Interviewer: The target is the bacterial DNA-binding protein HU: MSETYNKKLLSESIAGKLDISKKQANEFIETFLDEVKEILENKGTVDLAGFGKFEVRHRAERDGFNPQTKEKIRIAASHSVGFKPAKALKDAVK

The starting minibinder is: SSKQEELINMAAALNTNEDLTIEQQKEIAKAAVSLALELFKELKKKKKKGKKKSKEEQEALQNMLSAMGKIILVILKKEKEKS

Folding the sequences together gives this model.
């Protein structure tokens, strides 16, 4: 049975494994995530060797079709976040 | 900076030096977490002043994030070998 870990559970896991406080582990995780978020907000890339790459993908404005109204519509440009796992991570989950 | 280099060296030592006892590995990892937090607090102070990061600062940030990732991976590997 798979489990969903949140930040609290990850902090507790790291704290236990390193024998540090939950507060310190939480600060470690929060700092890491805040920096990744800031870089992505600025359309940057975070490349973590041996783990994977976080990036922002740009989707240009395009034409679409509304299947309910049968009308051609214009789909606005957008951004999305992507993650490309490194080989080591892909191998680990095989 | 020298503190950034120290963090990278700690992560590398945990990853490669099999002669370390479990207690030595734990102490190095704890020190590495503390050092990483110190370095990122200094980066937050600079961001609060509204300064743009230089190319060198952006490279330093990438190196610190990579070191944190390696520390996490060593923690996971160490727990499997401890059983």
């Amino acid at each position: 049975m798979s489990e969903t870990y949140n930040k609290k559970l990850l902090s507790e896991s790291i704290a236990g494994k390193l024998d540090i406080s939950k507060k310190q582990a939480n600060e470690f995780i929060e700092t890491f995530l805040d920096e990744v978020k800031e870089i992505l907000e600025n359309k940057g890339t975070v490349d973590l060797a041996g783990f994977g790459k976080f990036e922002v993908r740009h989707r240009a404005e395009r034409d679409g079709f509304n299947p309910q109204t049968k009308e051609k519509i214009r789909i606005a440009a957008s951004h999305s976040v992507g993650f490309k796992p490194a080989k080591a991570l892909k191998d680990a989950v095989k | 900076s020298s503190k950034q280099e120290e963090l990278i060296n700690m992560a590398a030592a945990l990853n490669t030096n099999e002669d370390l006892t479990i207690e030595q590995q734990k102490e190095i990892a704890k020190a590495a977490v503390s050092l990483a937090l110190e370095l990122f607090k200094e980066l937050k102070k600079k961001k609060k002043k509204g300064k743009k990061k230089s190319k060198e600062e952006q490279e330093a940030l990438q190196n610190m994030l990579s070191a944190m990732g390696k520390i996490i991976l060593v923690i996971l590997k160490k727990e499997k070998e401890k059983s």

Designer: All structures and binding effects here come from computer prediction, not from laboratory measurement.

Interviewer: The first mutant is F40->L/L61->M. What do those binder residues touch?

Designer: F40, on helix 2, rests against the target's T31 and E35, and L61, on helix 3, against E35 and I39. The mutant ranks worse, and its placement is uncertain. Either edit could spoil the fit.

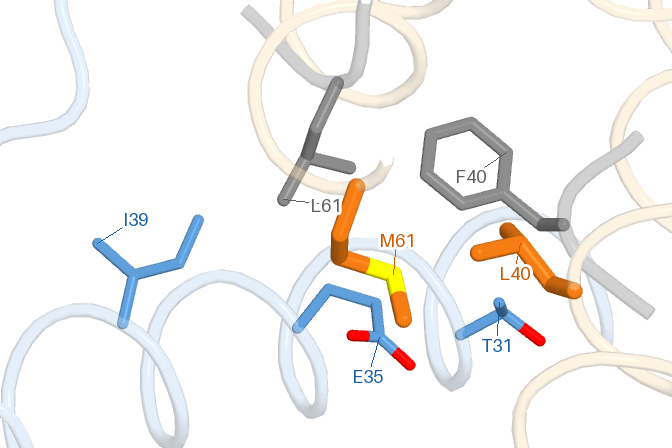
F40->L/L61->M near target T31, E35 and I39, with old side chains gray, new ones orange and target residues blue. In every panel, a dashed line is a polar contact in that particular model; some don't hold up in repeat predictions, and the text doesn't count them.

Interviewer: And K53->N, in the binder's loop?

Designer: K53 forms a salt bridge with target E38. Computed binding holds level, so the starting design remains the current lead. Asparagine finds no lasting partner, suggesting the bridge is dispensable.

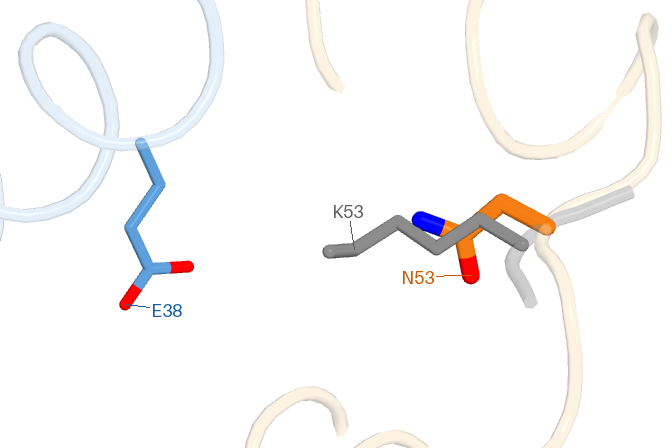
K53->N beside target E38.

Interviewer: What about L76->E/E79->T?

Designer: Both helix 3 residues lie against target K17. The ranking hardly moves. E76 forms a salt bridge with that lysine while T79 lets go, perhaps an even trade.

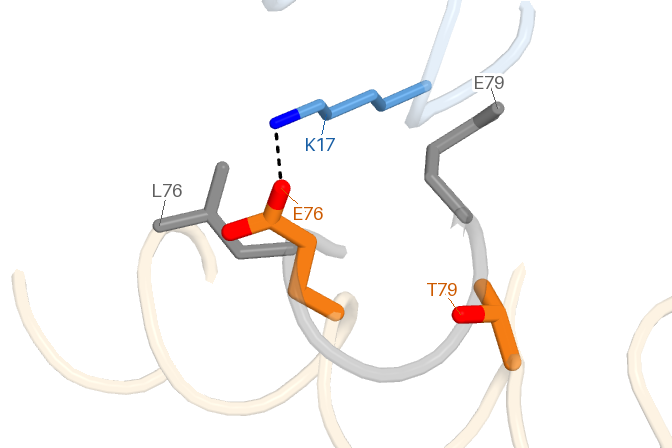
L76->E/E79->T around target K17.

Interviewer: What does L37->K do?

Designer: L37, on helix 2, meets the target's E27 and F28. This is a predicted loss, with no reliable docking. Lysine could in principle pair with E27, but probably covers the F28 ring less well than leucine.

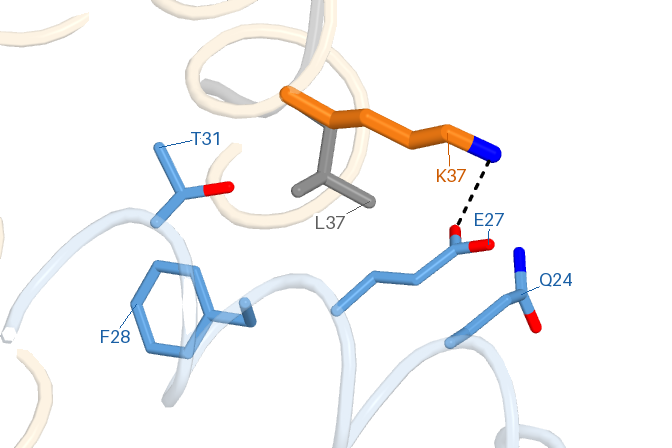
L37->K with target Q24, E27, F28 and T31.

Interviewer: And K47->Q?

Designer: K47, on helix 2, also forms a salt bridge with target E38. The mutant ranks about the same. Neutral glutamine only brushes E38, so this charge pair seems to add little.

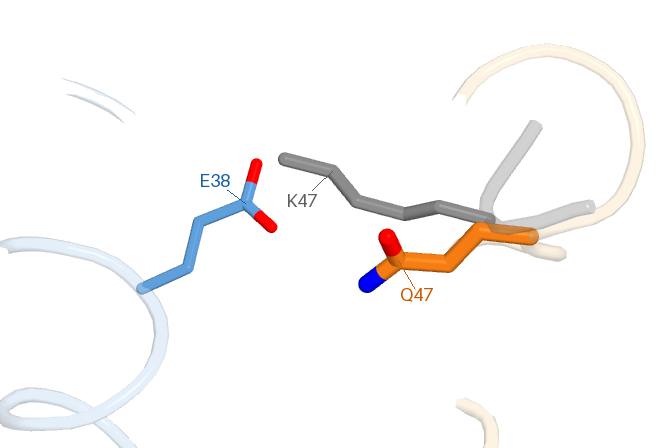
K47->Q beside target E38.

Interviewer: How does M68->L/L73->N fare?

Designer: On helix 3, M68 leans on the target's F28 and F32, while L73 just grazes G50. Computed binding goes down, and the arrangement becomes doubtful. Branched leucine may fit the rings less well than flexible methionine, or asparagine may weaken the helix.

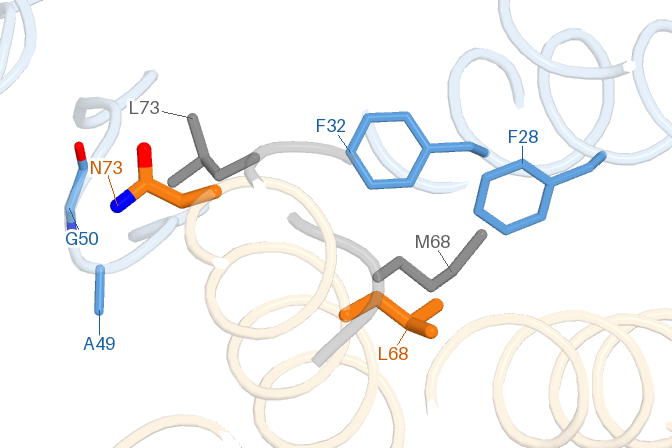
M68->L/L73->N with target F28, F32, A49 and G50.

Interviewer: What happens with Q62->E?

Designer: Q62, on helix 3, hydrogen bonds to the backbone of target D47. There is no clear predicted change. Glutamate holds no steady contact, so that bond looks optional, though small gains elsewhere may compensate.

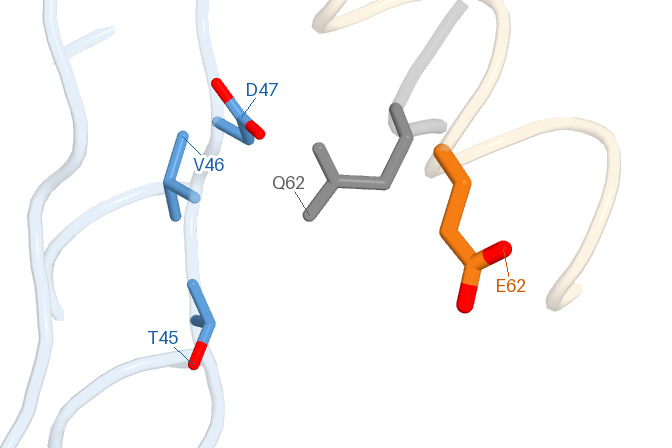
Q62->E near target T45, V46 and D47.

Interviewer: And K47->V/I75->V?

Designer: K47 pairs with target E38, and I75, on helix 3, touches K17 and L18. The mutant ranks level with the current lead. V47 loses the bridge, while V75 keeps both neighbors and adds I14, so a smaller hydrophobic residue apparently serves there.

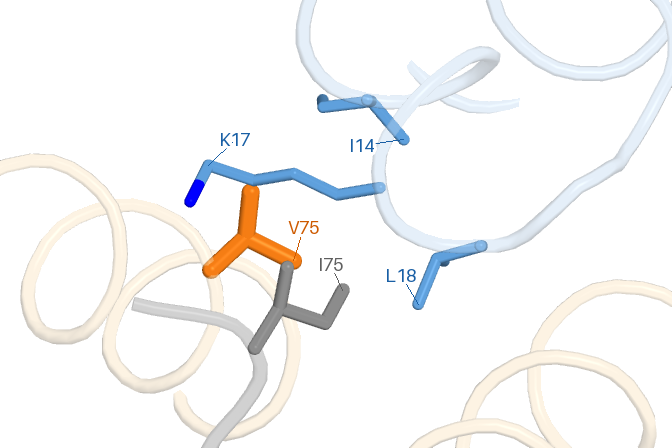
I75->V with target I14, K17 and L18.

Interviewer: What about K30->F/S66->N?

Designer: K30, on helix 2, lies across the target's L18 and I20. S66, on helix 3, skims D47, L48 and A49. The pair is predicted to destabilize the complex, leaving no dependable placement. The ring may be too bulky, or asparagine may suit the helix poorly.

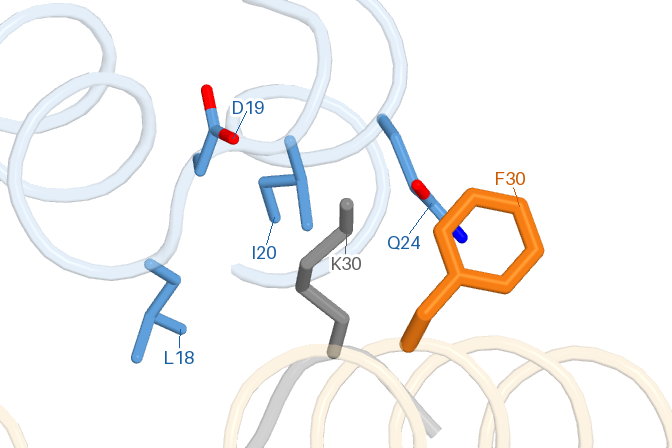
K30->F near target L18, D19, I20 and Q24.

Interviewer: How about L65->K/M68->Q?

Designer: Both helix 3 residues contact target F32, and M68 also reaches F28. This is a large predicted loss, and the binder has no trustworthy position. Putting charged and polar groups against those rings probably disrupts hydrophobic burial, though I cannot divide the blame.

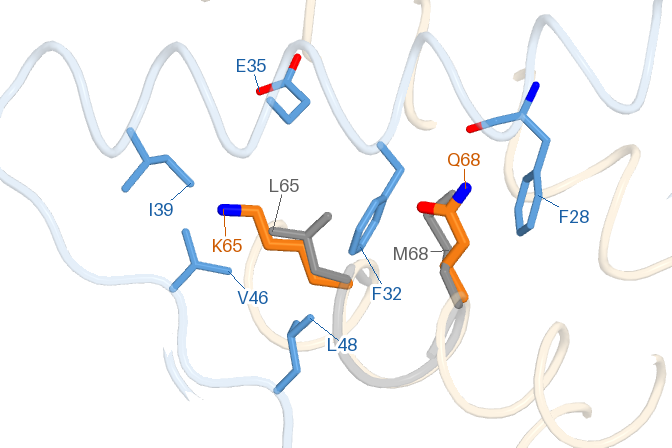
L65->K/M68->Q, overlaid on the earlier design's pose, with target F28, F32, E35, I39, V46 and L48.

Interviewer: And L73->M?

Designer: L73 is only faintly in touch with target G50. Computed binding is essentially unchanged. Methionine settles against G50 and F51, but extra contact here evidently need not improve the ranking.

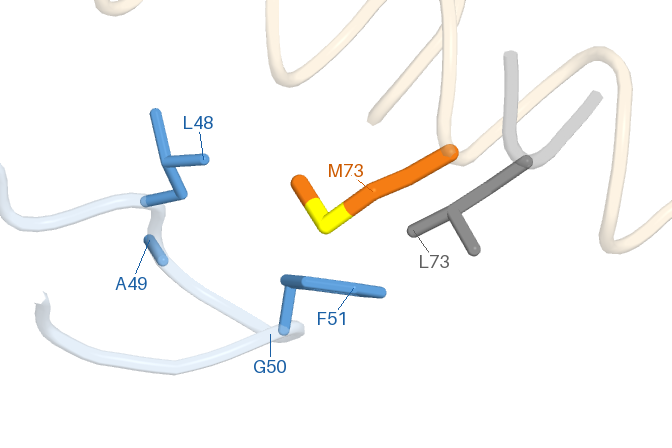
L73->M with target L48, A49, G50 and F51.

Interviewer: What comes of V33->E/E79->D?

Designer: V33, on helix 2, sits against target F28, and E79 against K17. The mutant ranks worse, with its docking unresolved. Since an earlier mutant tolerates replacing E79, I suspect the charge beside F28, although V33->E is not tested alone.

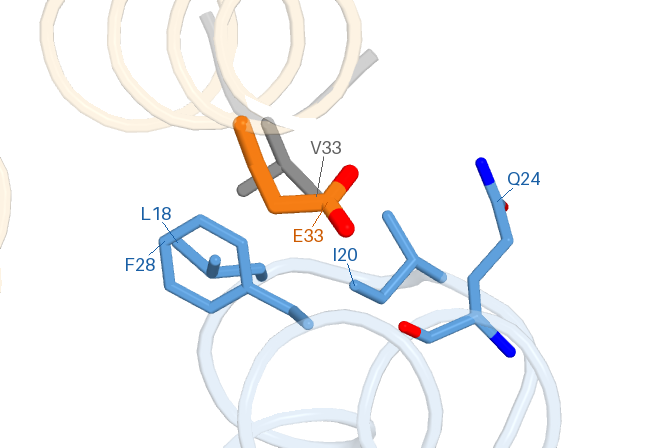
V33->E near target L18, I20, Q24 and F28.

Interviewer: What about F40->L by itself?

Designer: F40 spans the target's T31 and E35. Computed binding goes down, again without a convincing placement. This edit could therefore account for the first mutant's loss. Leucine probably cannot cover the surface that the broad ring does.

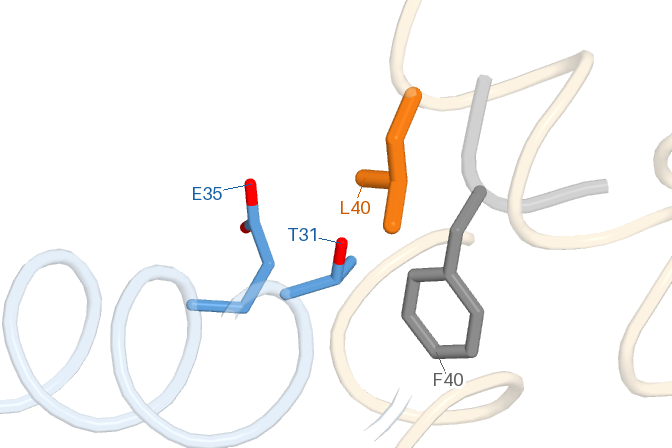
F40->L with target T31 and E35.

Interviewer: And G69->L?

Designer: G69, on helix 3, has no side chain and no persistent contact with the target. The edit brings a large predicted gain, and this mutant becomes the current lead. Leucine nestles against the target's F32, L48 and F51, likely filling a hydrophobic space that glycine leaves empty. It also favors a helix more than glycine does. Elsewhere, binder A36 now meets F28, while L37 leaves it.

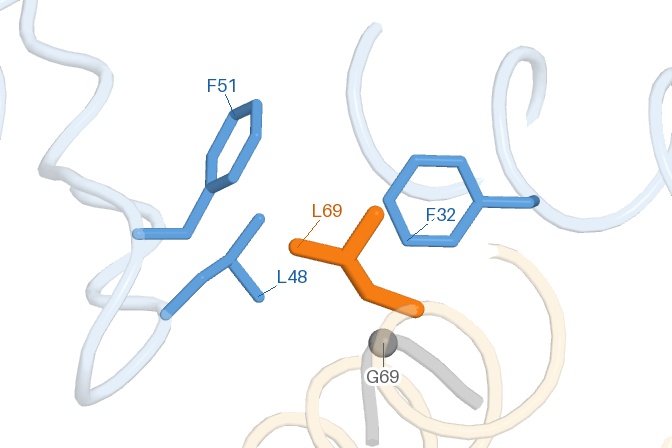
G69->L with target F32, L48 and F51.

Interviewer: From there, what does L69->V/I71->V do?

Designer: L69 touches those same target residues, and I71, also on helix 3, touches F28. The mutant ranks worse than the current lead. V69 keeps its partners, but V71 loses F28, and binder S34 loses a hydrogen bond to target Q24. Shorter side chains plausibly loosen the fit, at either position or both.

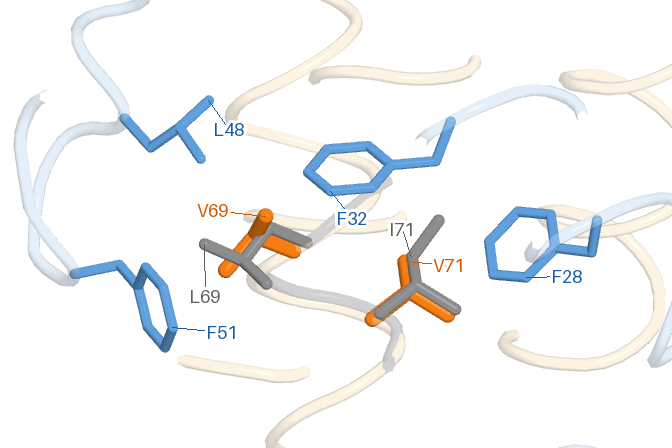
L69->V/I71->V with target F28, F32, L48 and F51.

Interviewer: And Q62->I/I72->V?

Designer: In the current lead, Q62 hydrogen bonds to the target backbone at T45 and D47, and I72, on helix 3, contacts F28. Computed binding goes down sharply. I62 cannot make those bonds and only brushes the target. V72 still meets F28, but helix 2 loses contacts with Q24 and F28. Because Q62->E is tolerated in the starting design, the lost backbone bonds may not be the whole explanation. Isoleucine's shape or the shortening at 72 could matter.

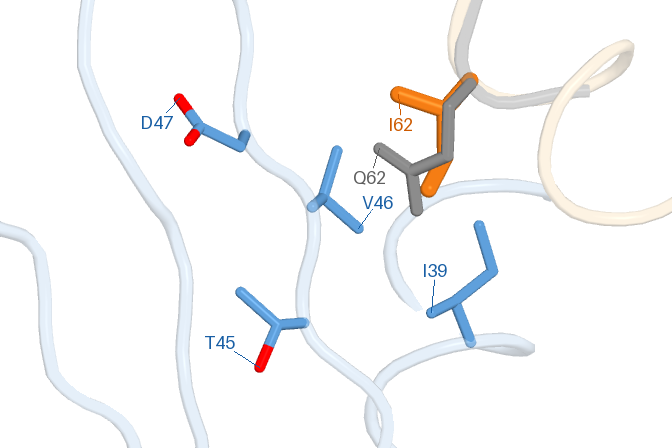
Q62->I near target I39, T45, V46 and D47.

Interviewer: What about E79->P?

Designer: E79 lies against target K17, near the binder's C-terminus. The result is neither a predicted gain nor a loss, so the current lead stays. Proline gives up the contact. It usually disrupts helices, but may cost little this close to the end.

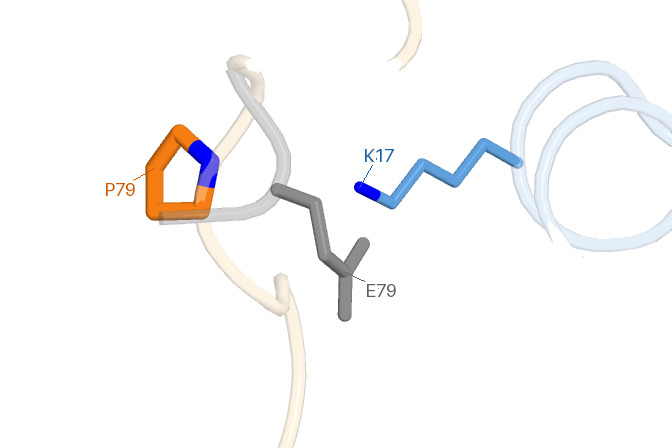
E79->P beside target K17.

Interviewer: And V33->I/S66->Q?

Designer: V33 now touches the target's Q24 and F28, while S66 skims D47 to A49. The pair is predicted to stabilize the complex and becomes the current lead. I33 keeps the same partners with a little more hydrophobic bulk. The longer Q66 lies against L48 and A49 and hydrogen bonds to the A49 backbone, while binder L73 loses touch with F51. Either edit could supply the gain.

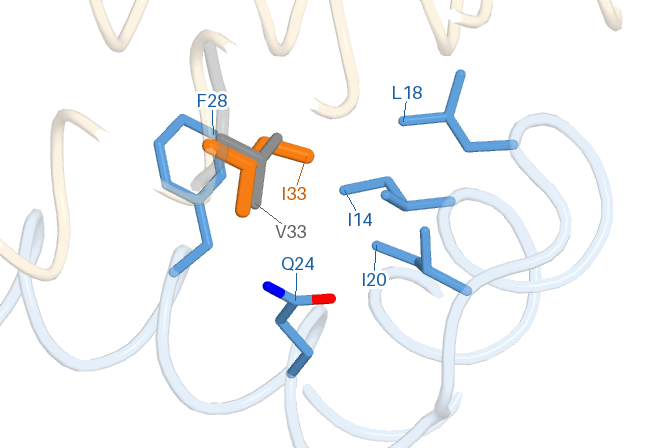
V33->I with target I14, L18, I20, Q24 and F28.

Interviewer: Which design ranks best overall?

Designer: The one carrying V33->I/S66->Q/G69->L, which ranks far better than the start and has a confidently predicted interface: SSKQEELINMAAALNTNEDLTIEQQKEIAKAAISLALELFKELKKKKKKGKKKSKEEQEALQNMLQAMLKIILVILKKEKEKS

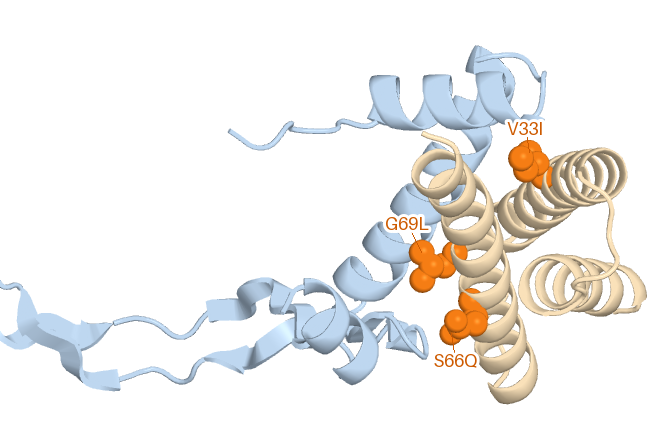
The final complex, with the target pale blue, the binder pale orange and side chains that differ from the start as orange spheres.

Interviewer: So what does this target want from a binder?

Designer: The predictions favor hydrophobic coverage of the target's F28, F32, L48 and F51 by binder helices 2 and 3. The clearest case is leucine at binder position 69. Around it, they favor keeping I33, L65, M68, I71 and I72, although these are edited only in pairs. Single edits support leucine at 37 and phenylalanine at 40, along the target helix from E27 to E35.

Beside the target's strand and loop, the best design uses glutamines at 62 and 66 for backbone hydrogen bonds, though neither is shown to be essential. Binder positions 47, 53 and 79 look permissive, and salt bridges to target E38 or K17 bring no clear predicted advantage. The predictions argue against charged or polar side chains facing F28 and F32, against shortening the residues that cover those rings, and against leaving position 69 unfilled.